# Tuning an antibody Fv against a BolA-like protein

Target, the BolA-like protein of Guillardia theta: MEKKQITPGLIENKLTQALDATLVKAEDLSDGCGMKFSILIVSPRFDGMPLVERHRAVHAALEKETPDIHALTLKCLTPQQHQAATAS

Starting Fv: VH: QVKLQQSGAEFVKAGASVKLSCKTSGYPVTVIFIHWVKQSPGQGLEWIGEIFPPSGSANYNQKFKGKATLTVDKSSSTAYMHLNSLTSEDSAVYYCTSLKTRSNSWGQGTTVTVSS VL: DIELTQSPLSLPVSLGDQASISCTSSQSLLDEFGYTELHWYLQKPGQSPKLLIYTVSKRASGVPDRFSGSGSGTDFTLKISRVEAADLGIYFCSQYLQTPLTFGGGTKLEIK

Structure prediction before any mutation:
């Protein structure tokens, strides 16, 4: 019936819930068209998880959305990694 | 961390299938992936694949595509691995694990013995 | 696939000896965060594997300081300064840089 446009809020809500994230910032780089996103995800669940698996977890959490997303840029950090990045 | 309880040993004939279980105890949201690892007699460890419990999405080692199918039942906090068309080469101990650093979250293993 | 080659395959020791185990990767294990995704496991007889060392040199919770890891690039070493009976078993290195995740062939630490 309705075609839902993918929004930063949708992404932020899904990733927060699926990854128990402490911070998710999504930015629509397609001028609001929902086709390109840059996403920062901070989650304690990434601790001990290799980078390839962090990216896989994000794609798994967004599996219903990814067919409609043309470009997706991810930064997947632990809280410690995020703290180190913001402190310098 | 999370405890992983695996199902008991399986003794099956070649050509049959088995479904192994791995129940997480504790808070399920703390486990992002459940991994499965095979240990054959006299051989090392082989990664079979992983499953993401929130969506049920699985990723497989190419070597095990068509052999293994990973599923999860979120309501019971239980992951499953289905092995089809068993041969003697599938006789092994199968582990589920979180593979997280800093913690030792491995199941106790399930022995599968395939007879001809 | 990333191959991990361990040596020796069998390492007989006397209690109290120093032991040294080598793991060589077919390619660099450095990730984009500057961590090297090389880890060590100990599997004692009749038990599942247990994490011993992560990211080359960091000891997992409860691992005594007589265990130390070192290395860089593709060459890594696990050392045990004074072997105890509880240390006997099979040691595996593993890499988490990319899928499929892979393990070394194992090194059996056993009494002479």
């Amino acid at each position: 019936m309705e075609k839902k446009q993918i929004t930063p809020g949708l992404i932020e809500n899904k990733l927060t819930q699926a990854l128990d994230a402490t911070l998710v910032k999504a930015e629509d780089l397609s001028d609001g068209c929902g086709m390109k996103f840059s996403i920062l995800i901070v989650s304690p669940r990434f601790d001990g998880m290799p980078l390839v698996e962090r990216h896989r977890a994000v794609h798994a959490a967004l599996e219903k959305e990814t067919p409609d997303i043309h470009a997706l840029t991810l930064k997947c950090l632990t809280p410690q990694q995020h703290q180190a990045a913001t402190a310098s | 961390q999370v405890k992983l309880q695996q199902s008991g040993a399986e003794f099956v004939k070649a050509g049959a299938s088995v479904k192994l279980s791995c129940k997480t105890s504790g808070y399920p949201v703390t486990v992002i992936f459940i991994h499965w690892v095979k240990q054959s007699p006299g051989q090392g460890l082989e990664w079979i694949g992983e499953i993401f419990p929130p969506s049920g999405s699985a990723n497989y080692n190419q070597k095990f595509k068509g052999k293994a199918t990973l599923t999860v039942d979120k309501s019971s906090s239980t992951a499953y691995m289905h092995l089809n068309s068993l041969t003697s080469e599938d006789s092994a101990v199968y582990y589920c694990t979180s593979l997280k650093t800093r913690s030792n979250s491995w199941g106790q293993g399930t022995t599968v013995t395939v007879s001809s | 696939d990333i191959e991990l080659t361990q040596s020796p395959l069998s390492l007989p020791v006397s209690l109290g000896d120093q032991a040294s185990i080598s793991c060589t990767s077919s390619q660099s294990l450095l990730d984009e965060f500057g961590y090297t995704e090389l880890h060590w496991y100990l599997q004692k007889p009749g038990q599942s594997p247990k994490l011993l060392i992560y990211t080359v040199s960091k000891r997992a919770s409860g691992v005594p300081d007589r265990f130390s890891g070192s290395g860089s690039g593709t060459d890594f070493t696990l050392k045990i300064s004074r072997v105890e009976a509880a240390d006997l078993g099979i040691y595996f290195c593993s890499q988490y840089l990319q899928t499929p995740l892979t393990f070394g062939g194992g090194t059996k630490l056993e009494i002479k």

The site centers on the target's helical stretch from L51 to E63, the preceding D47–P50 loop and nearby R45. Antibody residues carry a VH or VL prefix, target residues carry none, and numbering is sequential along each chain.

Initially, VH F33 and VH F52 lie against the helix, VH H35 hydrogen-bonds to E53, and VH E50 forms a salt bridge with R56. CDR-H3 meets the target loop, while CDR-L1 covers P50 and L51. All structures and binding outcomes here are computed predictions, untested by experiment.

Each mutant is built on and compared with the incumbent, the best design so far.

## 1. VH P54L + VH S57V

VH P54L + VH S57V is predicted to weaken binding. In CDR-H2, the proline grazes target A18 and the serine rests against A60. With both enlarged, the complex cannot be modelled reliably, so neither mutation can be singled out.

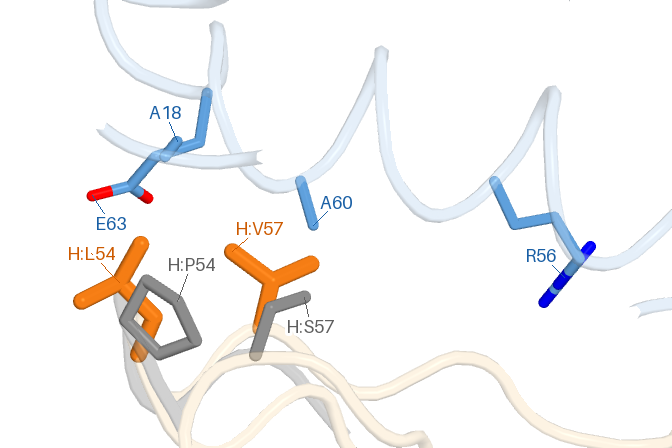
VH S57V and VH P54L near target A18, R56, A60 and E63, with old side chains gray, new ones orange and target residues blue. Throughout, dashed lines are the polar contacts of just the one model drawn; the text goes by what most predictions agree on, which may be fewer bonds.

## 2. VH T30I + VH F33T

VH T30I + VH F33T is expected to hurt. In CDR-H1, VH T30 only brushes target R45, whereas VH F33 spans E53, R56 and A57. No dependable pose emerges, plausibly because threonine cannot replace the ring's broad surface.

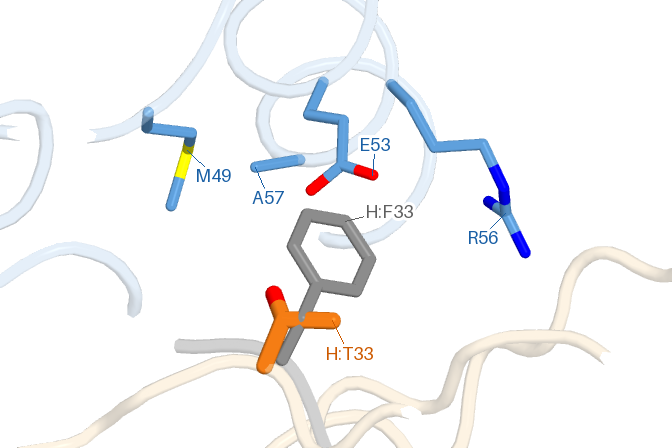
VH F33T, overlaid on the earlier pose, beside target M49, E53, R56 and A57.

## 3. VH F33M + VL Y35L

Predicted binding diminishes with VH F33M + VL Y35L. A flexible chain replaces the ring on the helix, and leucine replaces a CDR-L1 tyrosine that skims target Q81. The mutant's placement is uncertain, leaving its contacts unknown.

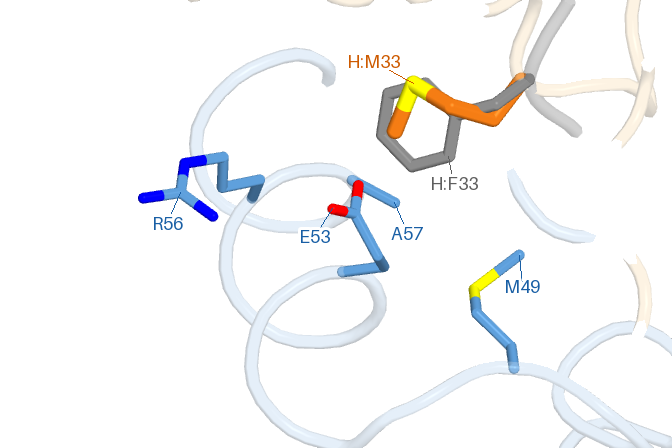
VH F33M beside target M49, E53, R56 and A57.

## 4. VH S55H + VL E37Y

The pair VH S55H + VL E37Y is expected to hurt binding. The serine hydrogen-bonds to the backbone of target A60, and the glutamate lies against P50. Bulky rings may fit poorly here, but there is no trustworthy pose to check.

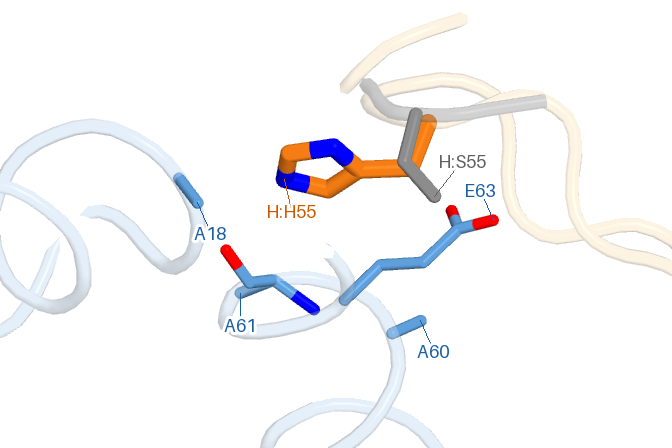
VH S55H near target A18, A60, A61 and E63.

## 5. VH T30S + VH R102A

VH T30S + VH R102A is predicted to diminish binding. Serine trims a marginal contact with target R45, while alanine removes CDR-H3's salt bridge to D47. The lost charge may matter more, though the new complex is too uncertain to tell.

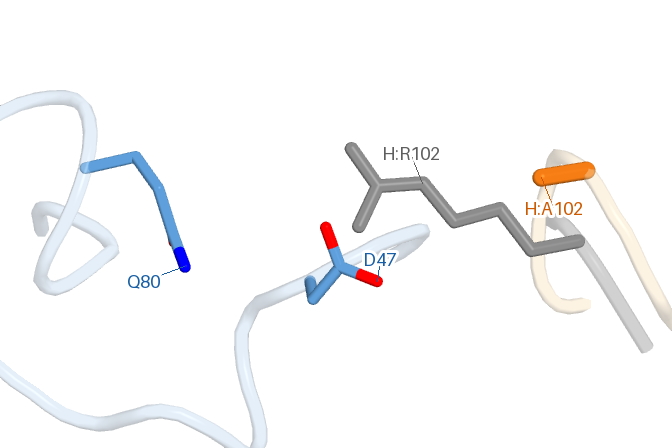
VH R102A with target D47 and Q80.

## 6. VH H35F + VH S57T

With VH H35F + VH S57T, binding is predicted to weaken. Phenylalanine cannot reproduce the histidine's hydrogen bond to target E53, and threonine adds a methyl beside A60. Either could explain why no convincing pose appears.

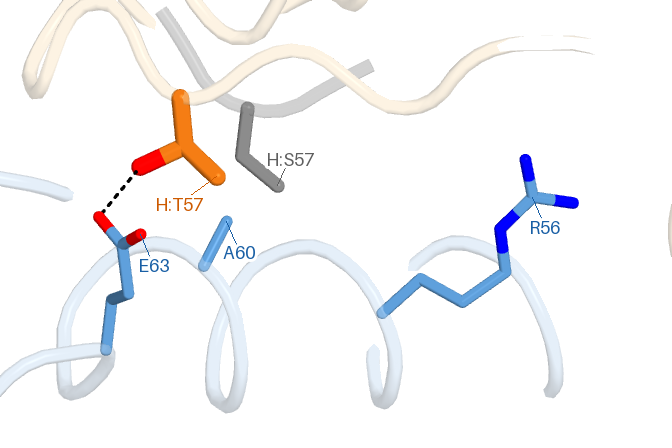
VH S57T near target R56, A60 and E63.

## 7. VH I32S + VH P54I

VH I32S + VH P54I is expected to hurt. Small, polar serine replaces an isoleucine nestled against target R45 and M49, while losing the proline near A18 may loosen CDR-H2. Without a reliable model, both explanations remain tentative.

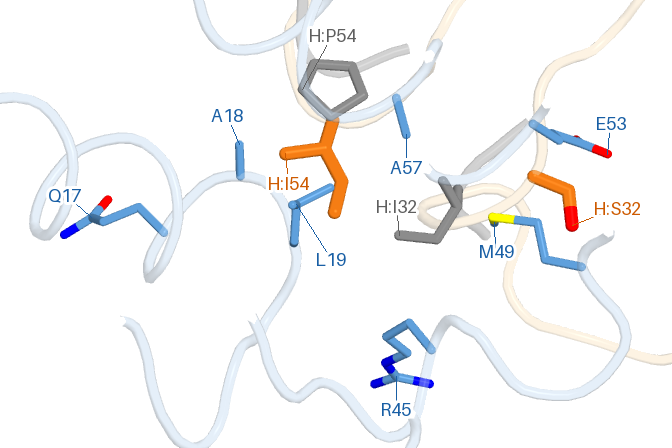
VH I32S and VH P54I among target residues including A18, R45 and M49.

## 8. VL Y35E

VL Y35E is predicted to strengthen binding, and the mutant becomes the incumbent. The tyrosine scarcely reaches target Q81, and glutamate makes no lasting contact, so the benefit seems indirect. VL F33 gains packing on V52 and H55, and VH E50 no longer sits close to the like-charged E53. These changes may outweigh the packing lost by VH S57 and VH N59.

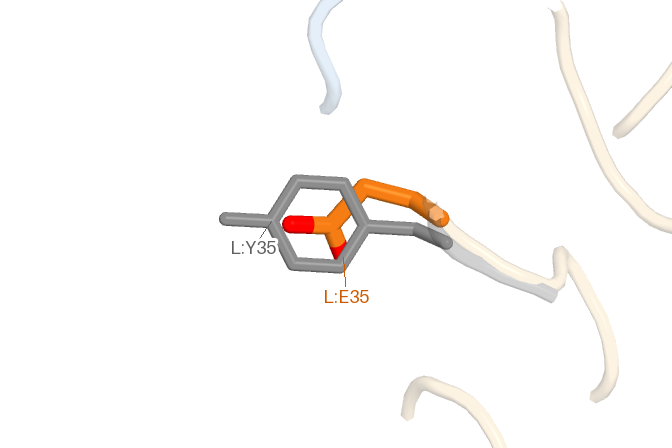
VL Y35E, with the old binder overlaid on the new pose.

## 9. VH F52L + VH P54L

VH F52L + VH P54L leaves predicted binding about the same, and the incumbent stays. The phenylalanine covers target A18, L19, A57, A60 and A61; its replacement keeps only A57. In the shifted pose, VH L54 meets A60 and A61 instead of the proline's partner A18, perhaps compensating.

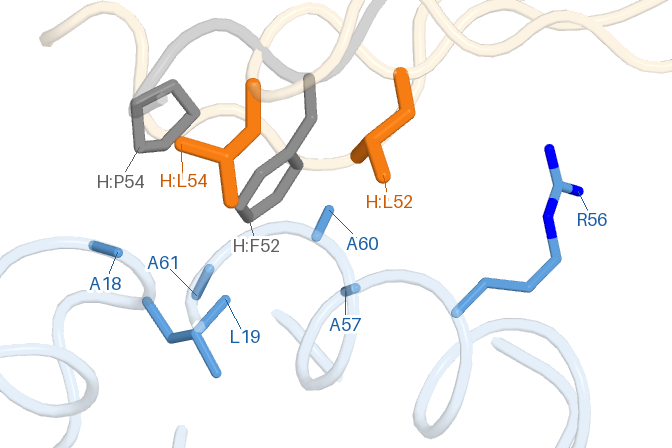
VH F52L and VH P54L near target A18, L19, A57, A60 and A61.

## 10. VL F33Y

VL F33Y is expected to make little difference and is not kept. Tyrosine retains target L51 and hydrogen-bonds to the C76 backbone, but gives up V52 and H55. The polar gain apparently just offsets the lost packing.

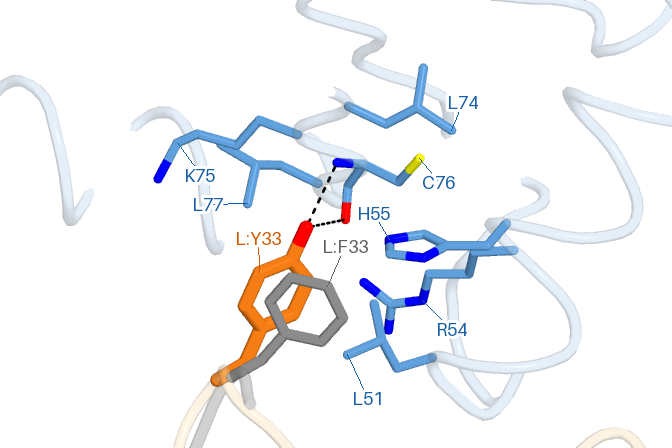
VL F33Y near target L51, H55 and C76, with the old binder overlaid on the new pose.

## 11. VH V31M + VH K100R

VH V31M + VH K100R is predicted to boost binding, and both mutations carry forward. Where valine has no stable partner, the longer methionine reaches target L19 and R45. Arginine preserves the lysine's hydrogen bond to the D47 backbone and adds packing on G48. The pose shifts, restoring the bond from VH H35 to E53 but separating VH I32 from M49. Extra reach at either position may contribute.

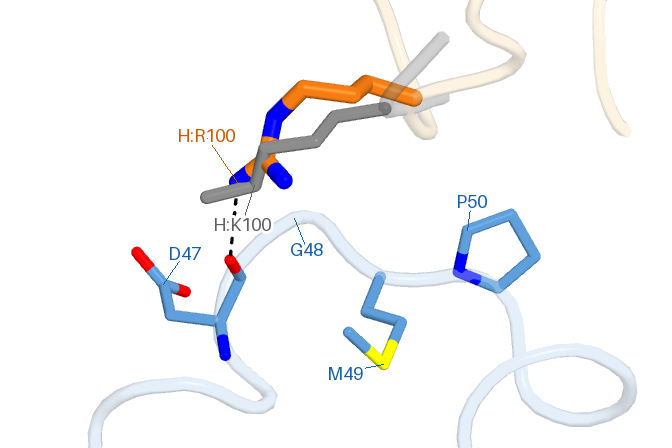
VH K100R beside target D47, G48, M49 and P50.

## 12. VH F33M + VH S57N

VH F33M + VH S57N is predicted to weaken binding sharply. The mutant gives up the ring over target E53, R56 and A57, along with a serine that touches A60 and hydrogen-bonds to E63. As in mutant 3, no credible pose results, casting suspicion on the shared methionine without isolating it.

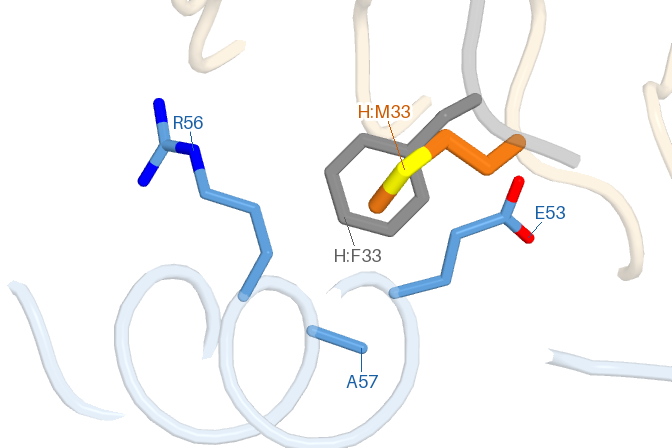
VH F33M with target E53, R56 and A57.

## 13. VH F33W + VL Y96L

VH F33W + VL Y96L is expected to hurt greatly. Tryptophan keeps target R56 but trades E53 and A57 for A60, and the CDR-L3 leucine loses the tyrosine's faint contact with V52. The pose moves, breaking the hydrogen bonds from VH H35 to E53 and VH R100 to D47. The larger ring may be displacing the helix.

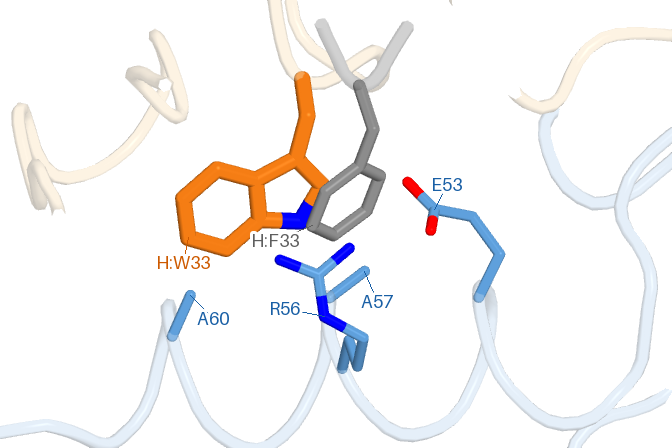
VH F33W with target E53, R56, A57 and A60.

## 14. VL E32R

The charge reversal VL E32R is predicted to diminish binding. Glutamate lies against target L51, whereas arginine hydrogen-bonds to H55. As the Fv repositions, VH H35 loses its bond to E53, and VH R100 and VH T101 lose packing on G48. New contacts elsewhere apparently fail to repay these losses.

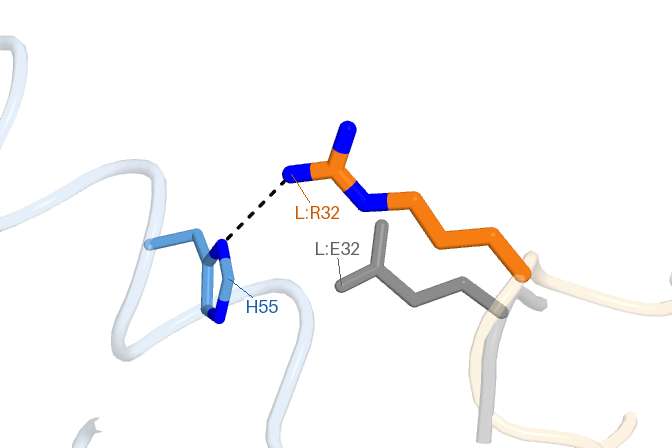
VL E32R beside target H55, with the old binder overlaid on the new pose.

## 15. VH F52W + VH T101I

VH F52W + VH T101I is expected to help, giving a new incumbent. Tryptophan holds target A57 and exchanges A60 for M49. Isoleucine sacrifices the threonine's side-chain hydrogen bond to G48 but keeps the backbone-to-backbone one, and spreads across G48, M49 and P50. Better burial of hydrophobic M49, which VH F33 also touches in this mutant, is a plausible shared explanation.

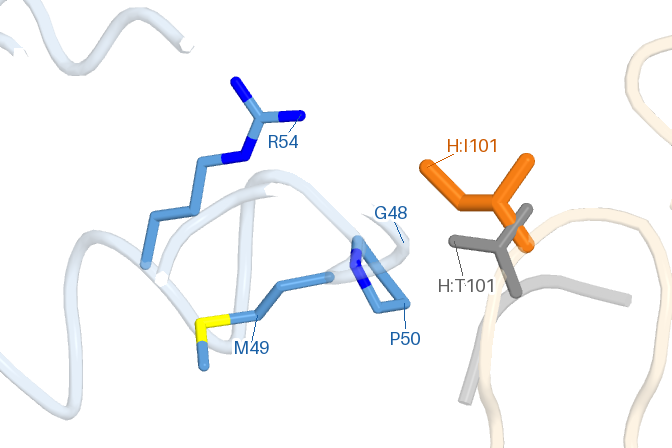
VH T101I beside target G48, M49, P50 and R54.

## 16. VH A58T + VH R102K

Binding is predicted to strengthen with VH A58T + VH R102K, and both join the incumbent. VH position 58 only grazes target R56 before and after. VH R102 has by now no persistent target contact, and neither does lysine. VH S57 regains packing on A60, but the contacts do little to explain the gain.

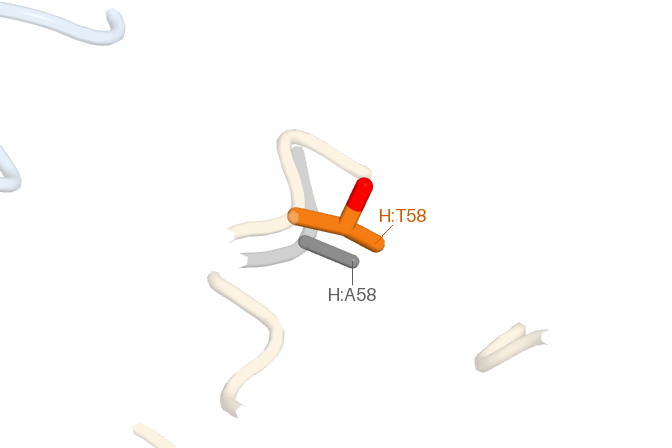
VH A58T, with no target residue near enough to draw.

## 17. VH T58N + VL F33W

VH T58N + VL F33W is expected to hurt. Asparagine remains at the fringe of target R56, and tryptophan meets L51 and L77 just as phenylalanine does. These unchanged contacts leave the decline unexplained.

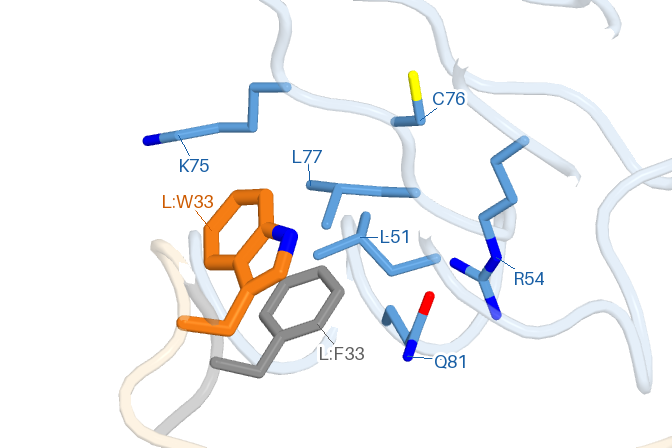
VL F33W among target residues including L51, L77 and Q81.

## 18. VH W52Y + VH P54K

Predicted binding holds roughly steady with VH W52Y + VH P54K, so the incumbent remains. Tyrosine keeps target A57 but loses M49. Lysine, replacing a proline now without a regular partner, reaches A18 and R45, although repulsion from the positive R45 may offset that packing.

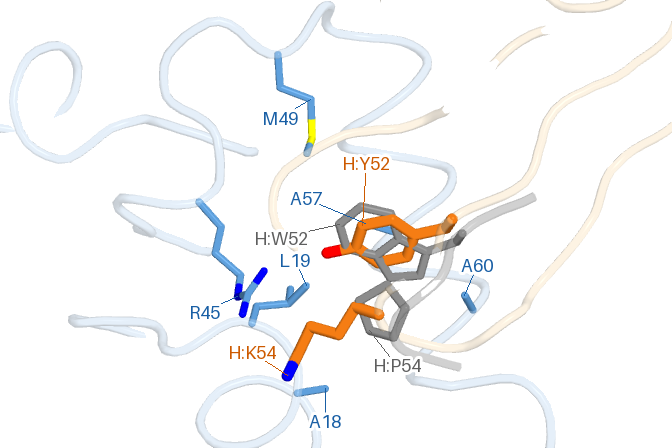
VH W52Y and VH P54K near target A18, R45, M49 and A57.

## What the target wants

The best design is mutant 16, predicted to bind far better than the start. It carries VL Y35E and, in VH, V31M + F52W + A58T + K100R + T101I + R102K.

Final Fv: VH: QVKLQQSGAEFVKAGASVKLSCKTSGYPVTMIFIHWVKQSPGQGLEWIGEIWPPSGSTNYNQKFKGKATLTVDKSSSTAYMHLNSLTSEDSAVYYCTSLRIKSNSWGQGTTVTVSS VL: DIELTQSPLSLPVSLGDQASISCTSSQSLLDEFGETELHWYLQKPGQSPKLLIYTVSKRASGVPDRFSGSGSGTDFTLKISRVEAADLGIYFCSQYLQTPLTFGGGTKLEIK

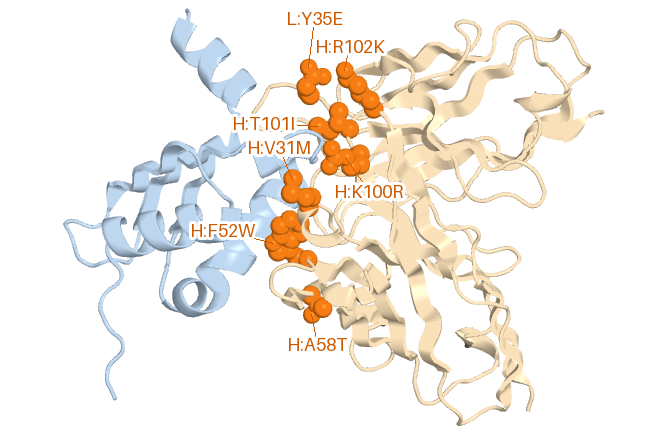
The final complex, with the target pale blue, the binder pale orange and mutated side chains as orange spheres.

Along the target helix, the predictions favor keeping phenylalanine at VH 33 over E53, R56 and A57, supported by a hydrogen-bonding histidine at VH 35 for E53 and an acid at VH 50 for R56. Small serine suits VH 57 beside A60. VH 52 appears more tolerant, with tryptophan bridging M49 and A57 in the best design.

Around the target loop, they favor reach and hydrophobic coverage: methionine at VH 31 against R45, arginine at VH 100 bonding to the D47 backbone, and isoleucine at VH 101 across G48–P50. Each arrives with a partner mutation, so individual credit is uncertain. Near L51, they favor glutamate at VL 32 and phenylalanine or tyrosine at VL 33, with glutamate at VL 35 apparently helping indirectly.

The predictions argue against arginine at VL 32 and, on evidence from paired mutations, against replacing VH F33 or VH H35, enlarging VH S57, or placing tryptophan at VL 33. An added contact is not expected to help if it unsettles the hold on E53 and the D47–P50 loop.